Mutating a nanobody against a DUF4367 domain-containing protein

The target is a DUF4367 domain-containing protein from Bacillota: MGTYVEKPSLKVDWEQYADHATNDSMVKRGINQEMVDSYVANGKALSQGNGKYAFVSRDGVAVVTSNGKLVTTWSSANFDANMLEIVDKLFGKGK

The starting nanobody, numbered sequentially along its chain, is: QVQLVESGGGLVQAGGSLRLSCAASGSIYDAKKLGWYRQAPGKQRELVAAINFLEFETYADSVKGRFTLSRDNAKNTVYLQMNSLKPEDTAVYYCNVYDLDEYWGQGTQVTVSS

Here is the predicted structure of the unmutated complex.
């Protein structure tokens, strides 16, 4: 699990890194670019090392490199029990 | 579709070590969860070790401290390092990858003799 850190000033670079495979995964998961940007903007940051950050919000998670490449994203509709526990720890239960 | 092929199983003496590998035919970099399950004769398949996309690792109590899950995303490969093996670890070991769909390998036999 990543380590909670102060939120870096980081955004996904959709022009440089949005490739066909990333877009296909997002469509299958019901996630668009605006939702990912919201996860990054509103999420709390966990550092995964090697220049990767997970931005965790109640609505979803985006994992982004320091260069702005989206590694993966999942909405709250796909959270498993471990993800719900992490969200509860970061934001408090029921909130 | 992702295909998974396990290797590294075999016969080993108690106290020995094995390293299992699971090669994926496609990228596993963005998978939600991946890991290893095992099934002994007459028993249900059970979780051995898993890691999710937040790098949260889960191990069965029976293998904690002895088994280590790792992955090499560049090689699309998941590993299970198995140390201090016991006869109770004898099972078919299955690689598992979960995104929206769930994918399983065919399994590799591990046999630990006393």
């Amino acid at each position: 699990m990543g380590t909670y850190v102060e939120k870096p000033s980081l955004k996904v670079d959709w022009e440089q890194y949005a490739d066909h495979a990333t877009n296909d995964s997002m469509v299958k998961r019901g996630i668009n670019q605006e939702m990912v940007d919201s996860y990054v903007a509103n999420g709390k940051a966990l550092s995964q090392g090697n220049g990767k950050y997970a931005f965790v919000s109640r609505d979803g998670v985006a994992v982004v490199t320091s260069n702005g490449k989206l590694v993966t994203t999942w909405s709250s509709a796909n959270f498993d029990a471990n993800m719900l526990e992490i969200v509860d720890k970061l934001f408090g239960k029921g909130k | 579709q992702v295909q998974l092929v396990e290797s590294g199983g075999g016969l080993v003496q108690a106290g020995g070590s094995l390293r299992l590998s699971c090669a994926a035919s496609g990228s596993i970099y963005d998978a939600k969860k991946l890991g290893w399950y095992r099934q002994a004769p007459g028993k249900q398949r059970e979780l051995v070790a898993a890691i999710n996309f937040l790098e949260f690792e889960t191990y069965a109590d029976s293998v904690k401290g002895r088994f280590t899950l790792s992955r090499d995303n560049a090689k699309n490969t998941v590993y299970l390092q198995m140390n201090s093996l016991k006869p109770e670890d004898t099972a078919v070991y299955y690689c598992n990858v979960y995104d929206l769909d769930e994918y399983w390998g065919q399994g590799t036999q591990v046999t630990v003799s006393s």

Every structure and binding effect here comes from computed models of the complex, not from measurement.

1. If the binder is given T to S at position 58, it is predicted to bind the target about as well as before, so the parent, our best design so far, stays. T58, in CDR2, only grazes target N82, and serine makes no lasting contact. There seems to be little here to lose.

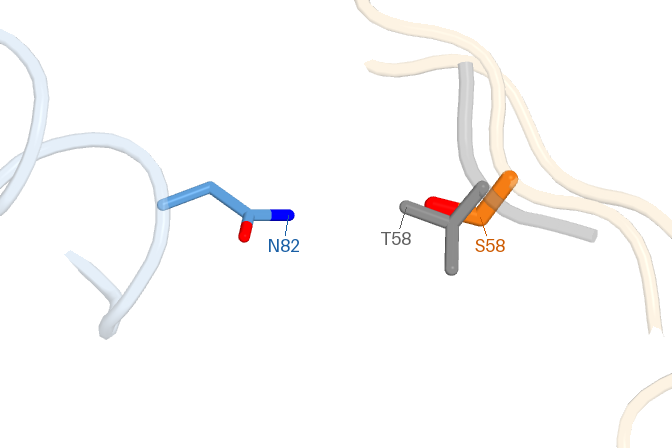
T to S at position 58 near target N82, with the old side chain gray, the new one orange and target residues blue. Throughout, dashed lines are the polar contacts of just the one model drawn; the text goes by what most predictions agree on, which may be fewer bonds.

2. The predicted effect of D to L at position 30 with L to Y at position 100 is strongly detrimental. In the parent, D30 in CDR1 hydrogen-bonds to target S25 and forms a salt bridge with target R29, while L100 in CDR3 rests against target K28, R29 and W74. The mutant cannot be placed reliably on the target. Leucine cannot replace aspartate's polar bonds, but either mutation could be responsible.

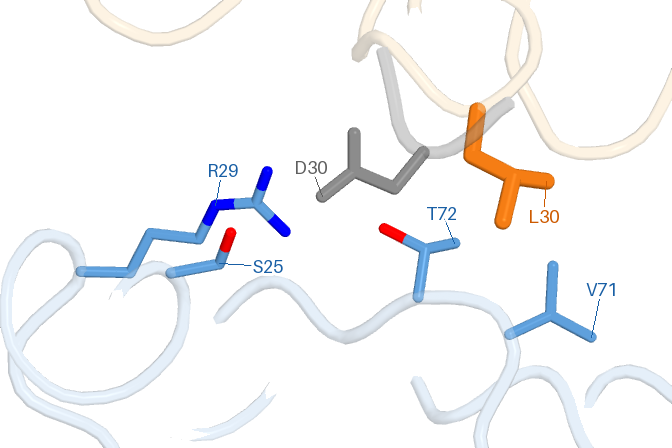
D to L at position 30, laid onto the parent's pose, with target S25, R29, V71 and T72.

3. T to Q at position 58 appears to have no real effect on predicted binding, and we keep the parent. Glutamine is longer than threonine, yet it too only brushes target N82, suggesting a position at the rim of the interface.

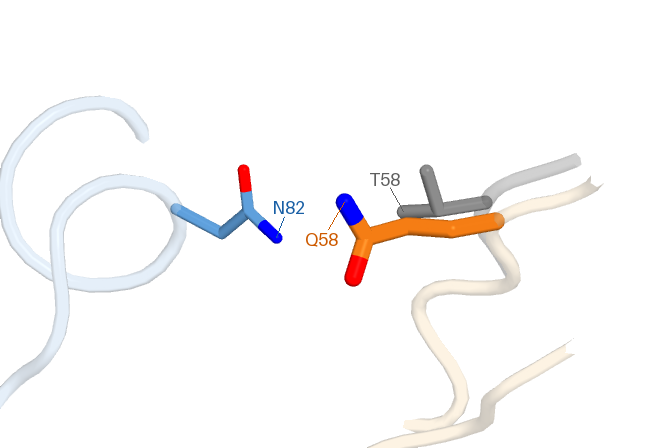
T to Q at position 58 near target N82.

4. With F to Y at position 53 and L to V at position 54, predicted affinity rises, and this mutant becomes the parent. Y53 keeps the backbone hydrogen bond to target Q48 and the packing against V61, W74 and M83, though not T72. V54 keeps the backbone pairing with target G2 but trades target V56 and I86 for M83. Binder D30 also gains a hydrogen bond to target T72. The loops may fit more comfortably, although we cannot credit either mutation alone.

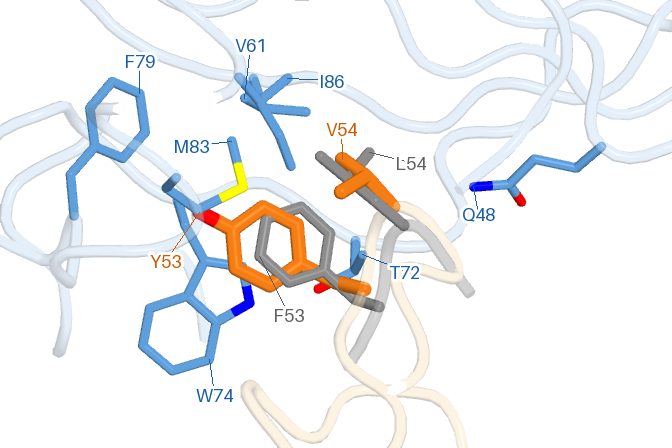
F to Y at position 53 and L to V at position 54, with target Q48, V61, T72, W74, M83 and I86.

5. Given D to N at position 30 and E to M at position 55, the binder is predicted to bind worse. N30 retains a backbone hydrogen bond to target T72 but loses the side-chain bonds to S25 and T72 and its hold on R29. M55 keeps the glutamate's contacts with target M1 and Q48, so the lost charge at position 30 is the likelier cause.

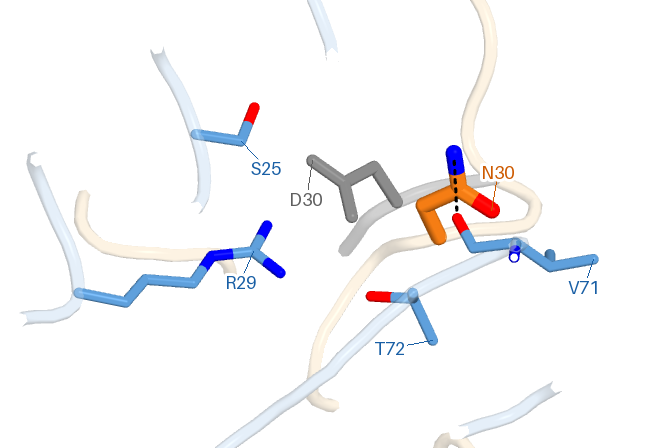
D to N at position 30, with target S25, R29, V71 and T72.

6. The computed effect of Y to P at position 53 is severely detrimental, and no dependable binding arrangement emerges. Proline removes the aromatic ring that lies against target V61, W74 and M83. It also constrains the backbone, which may disturb the bond to target Q48.

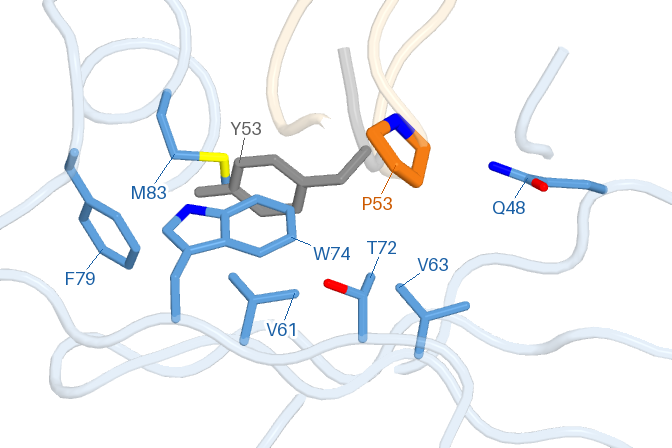
Y to P at position 53, with target Q48, V61, W74 and M83.

7. Y to R at position 29 with K to W at position 32 appears to impair predicted binding greatly. In the parent, Y29 lightly touches target V71 and K32 leans on target W74. The mutant's placement is uncertain, so contacts cannot tell us whether the relocated positive charge or the bulky tryptophan is to blame.

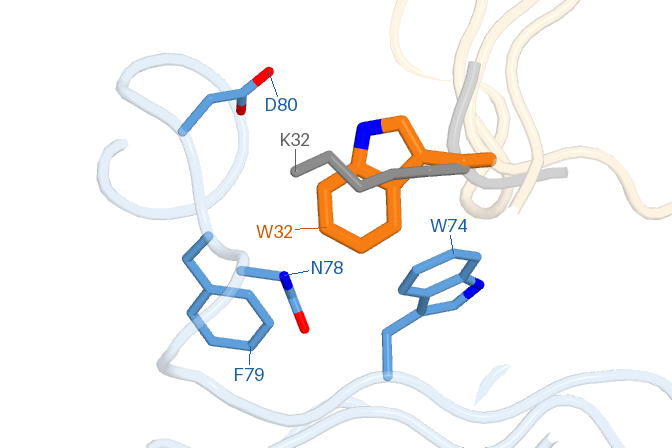
K to W at position 32, with target W74, N78, F79 and D80.

8. With D to E at position 30 and V to G at position 54, predicted affinity falls sharply, and the model finds no convincing fit. Glutamate keeps the charge but may be too long for aspartate's bonds to target S25, R29 and T72. Glycine removes the side chain that meets target M83 and may loosen the loop.

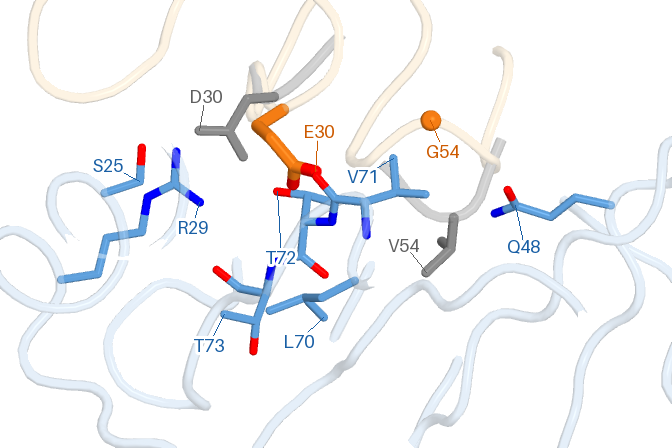
D to E at position 30 and V to G at position 54, laid onto the parent's pose, with target S25, R29, Q48 and T72.

9. If we make N to R at position 52 and E to G at position 55, binding is expected to be far worse. The parent's N52 just reaches target M83, while E55 pairs with the backbone of target M1 and lies against M1 and Q48. Arginine might crowd the site and glycine might weaken that pairing, but the mutant's pose is too uncertain to say.

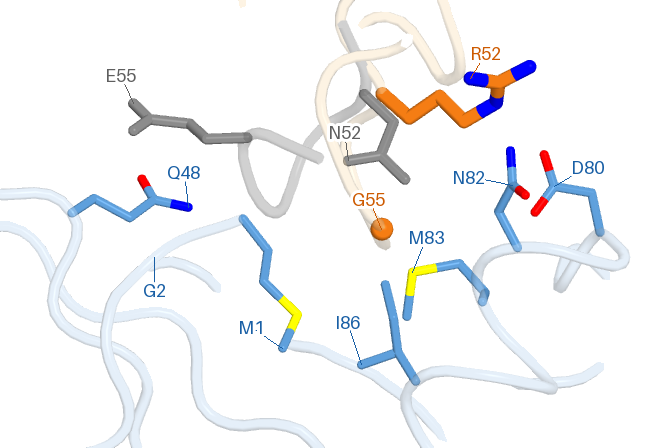
N to R at position 52 and E to G at position 55, laid onto the parent's pose, with target M1, G2, Q48 and M83.

10. The modelled effect of Y to I at position 53 with V to A at position 54 is strongly detrimental, leaving no trustworthy pose. Both replacements are hydrophobic but smaller, and they probably cover the target patch of V61, W74 and M83 less well than a flat ring beside a valine.

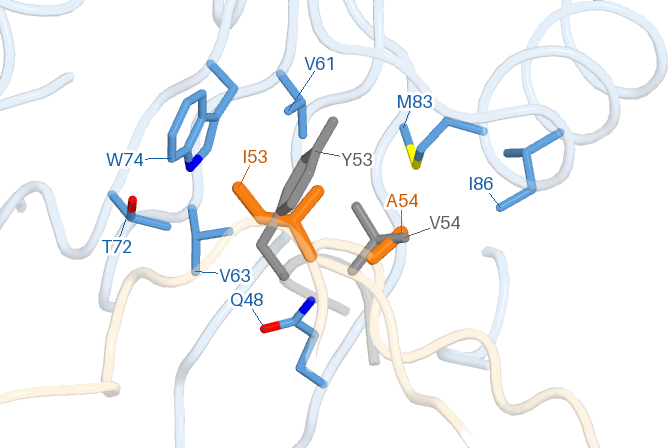
Y to I at position 53 and V to A at position 54, with target Q48, V61, W74 and M83.

11. K to L at position 32 with Y to K at position 98 appears to improve predicted binding, and both carry forward. L32 keeps lysine's contact with target W74 and adds N78; a nonpolar side chain may suit the tryptophan ring. Neither residue at position 98 contacts the target steadily, but an indirect effect is possible: neighboring binder D99 gains a salt bridge to target R29. Binder D30 also adds a backbone hydrogen bond to target W74.

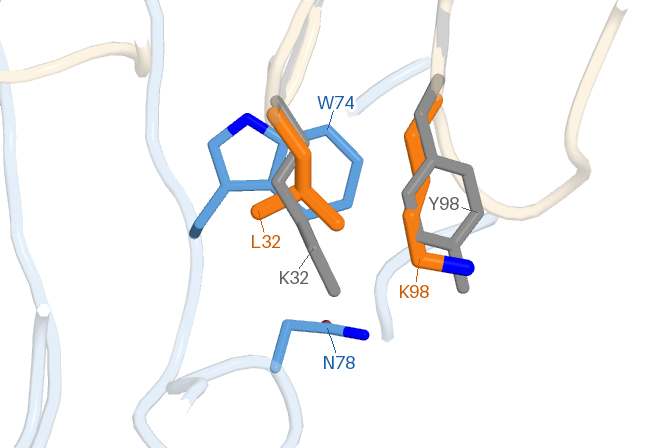
K to L at position 32 and Y to K at position 98, with target W74 and N78.

12. For Y to E at position 29, predicted affinity rises, giving us a new parent. Like tyrosine, glutamate lies against target V71, and it adds a salt bridge to target K52. That pairing plausibly outweighs the costs: the binder's newly gained D30 and D99 bonds disappear, and its framework R71 now sits near the similarly charged target K52.

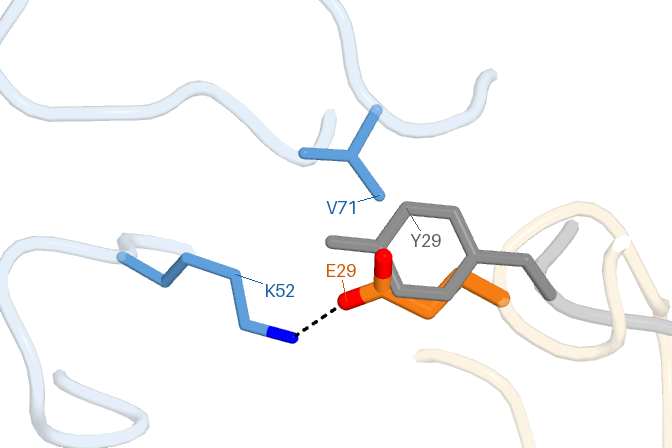
Y to E at position 29, with target K52 and V71.

13. Given Y to W at position 53, the binder is predicted to bind far worse. Tryptophan keeps tyrosine's contacts with target Q48, V61, W74 and M83, and even reaches F79. The contacts do not explain the loss; perhaps the larger ring strains the fit.

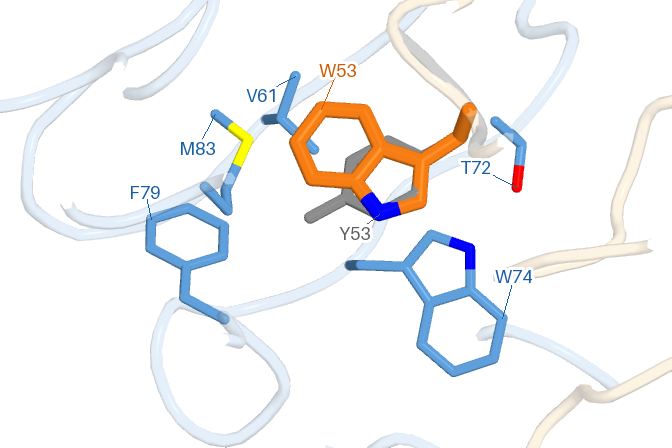
Y to W at position 53, with target V61, T72, W74, F79 and M83.

14. The predicted effect of N to D at position 52 with Y to T at position 53 is detrimental. T53 holds on to target Q48 and V61 but loses W74 and M83. Where binder N52 skims target M83, D52 puts a negative charge near target D80. Both changes may hurt, despite new contacts from binder K33 to target D80 and binder V54 to target L46.

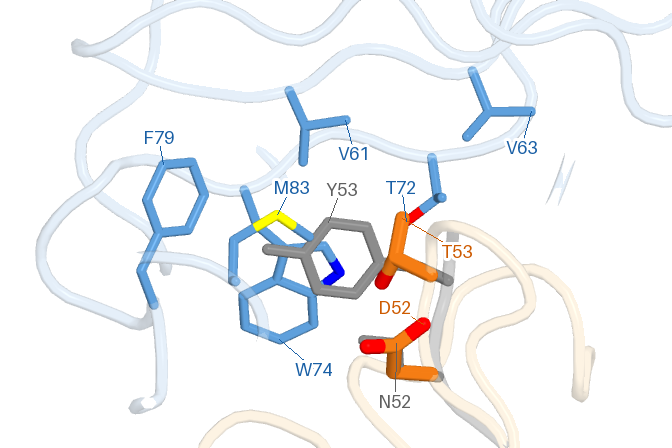
N to D at position 52 and Y to T at position 53, with target V61, W74 and M83.

15. L to Y at position 100, this time alone, appears to impair predicted binding. Leucine nestles against target K28, R29 and W74, whereas tyrosine keeps only K28. A compact, branched side chain seems to fit this surface better than a rigid ring.

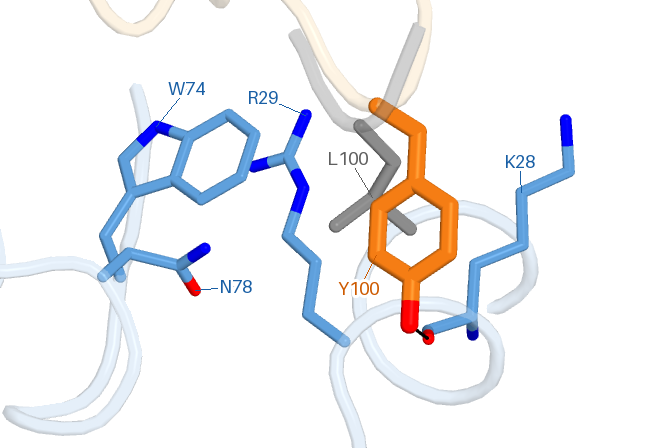
L to Y at position 100, with target K28, R29, W74 and N78.

16. With A to V at position 31 and L to G at position 32, predicted affinity stays about level, so the parent stands. A31 grazes target W74, and valine adds light touches to R29 and T72. G32 barely reaches target W74, and binder L100 loses its packing there too. Either valine compensates, or the side chain at position 32 matters little.

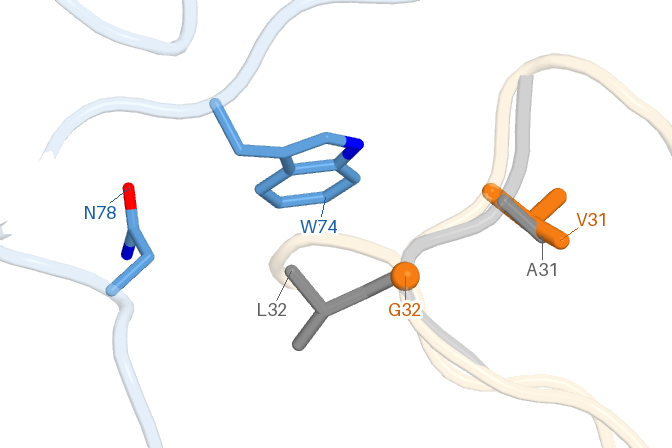
A to V at position 31 and L to G at position 32, with target W74 and N78.

The best design overall is mutant 12: QVQLVESGGGLVQAGGSLRLSCAASGSIEDALKLGWYRQAPGKQRELVAAINYVEFETYADSVKGRFTLSRDNAKNTVYLQMNSLKPEDTAVYYCNVKDLDEYWGQGTQVTVSS

It carries Y to E at position 29, K to L at position 32, F to Y at position 53, L to V at position 54 and Y to K at position 98. Its interface is modelled with confidence, and it is predicted to bind far better than the starting nanobody.

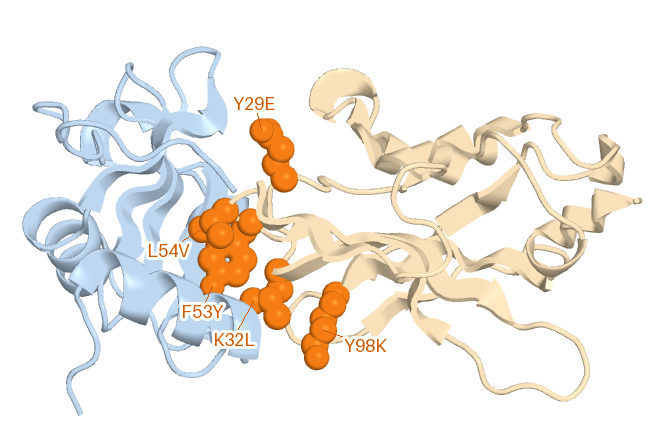
The final complex, with the target pale blue, the binder pale orange and side chains that differ from the start as orange spheres.

So what does this target want? In the binder's CDR1, the predictions favor acidic side chains: glutamate at 29 facing target K52, and aspartate at 30 engaging target S25, R29 and T72. In CDR2, they favor a single aromatic ring at 53 against target V61, W74 and M83, best seen as tyrosine beside valine at 54, with the backbones of 54 and 55 pairing with target G2 and M1. Binder F56, never varied, covers target M1, N82 and I86. Leucines at 100 and, less certainly, 32 suit the surface around target W74, while position 58 tolerates other polar residues.

The predictions argue against proline or tryptophan at binder position 53 and tyrosine at 100. On the weaker evidence of paired mutations, they also discourage replacing D30, putting smaller nonaromatic residues at 53, glycine at 54 or 55, or a charge at 52, and combining arginine at 29 with tryptophan at 32.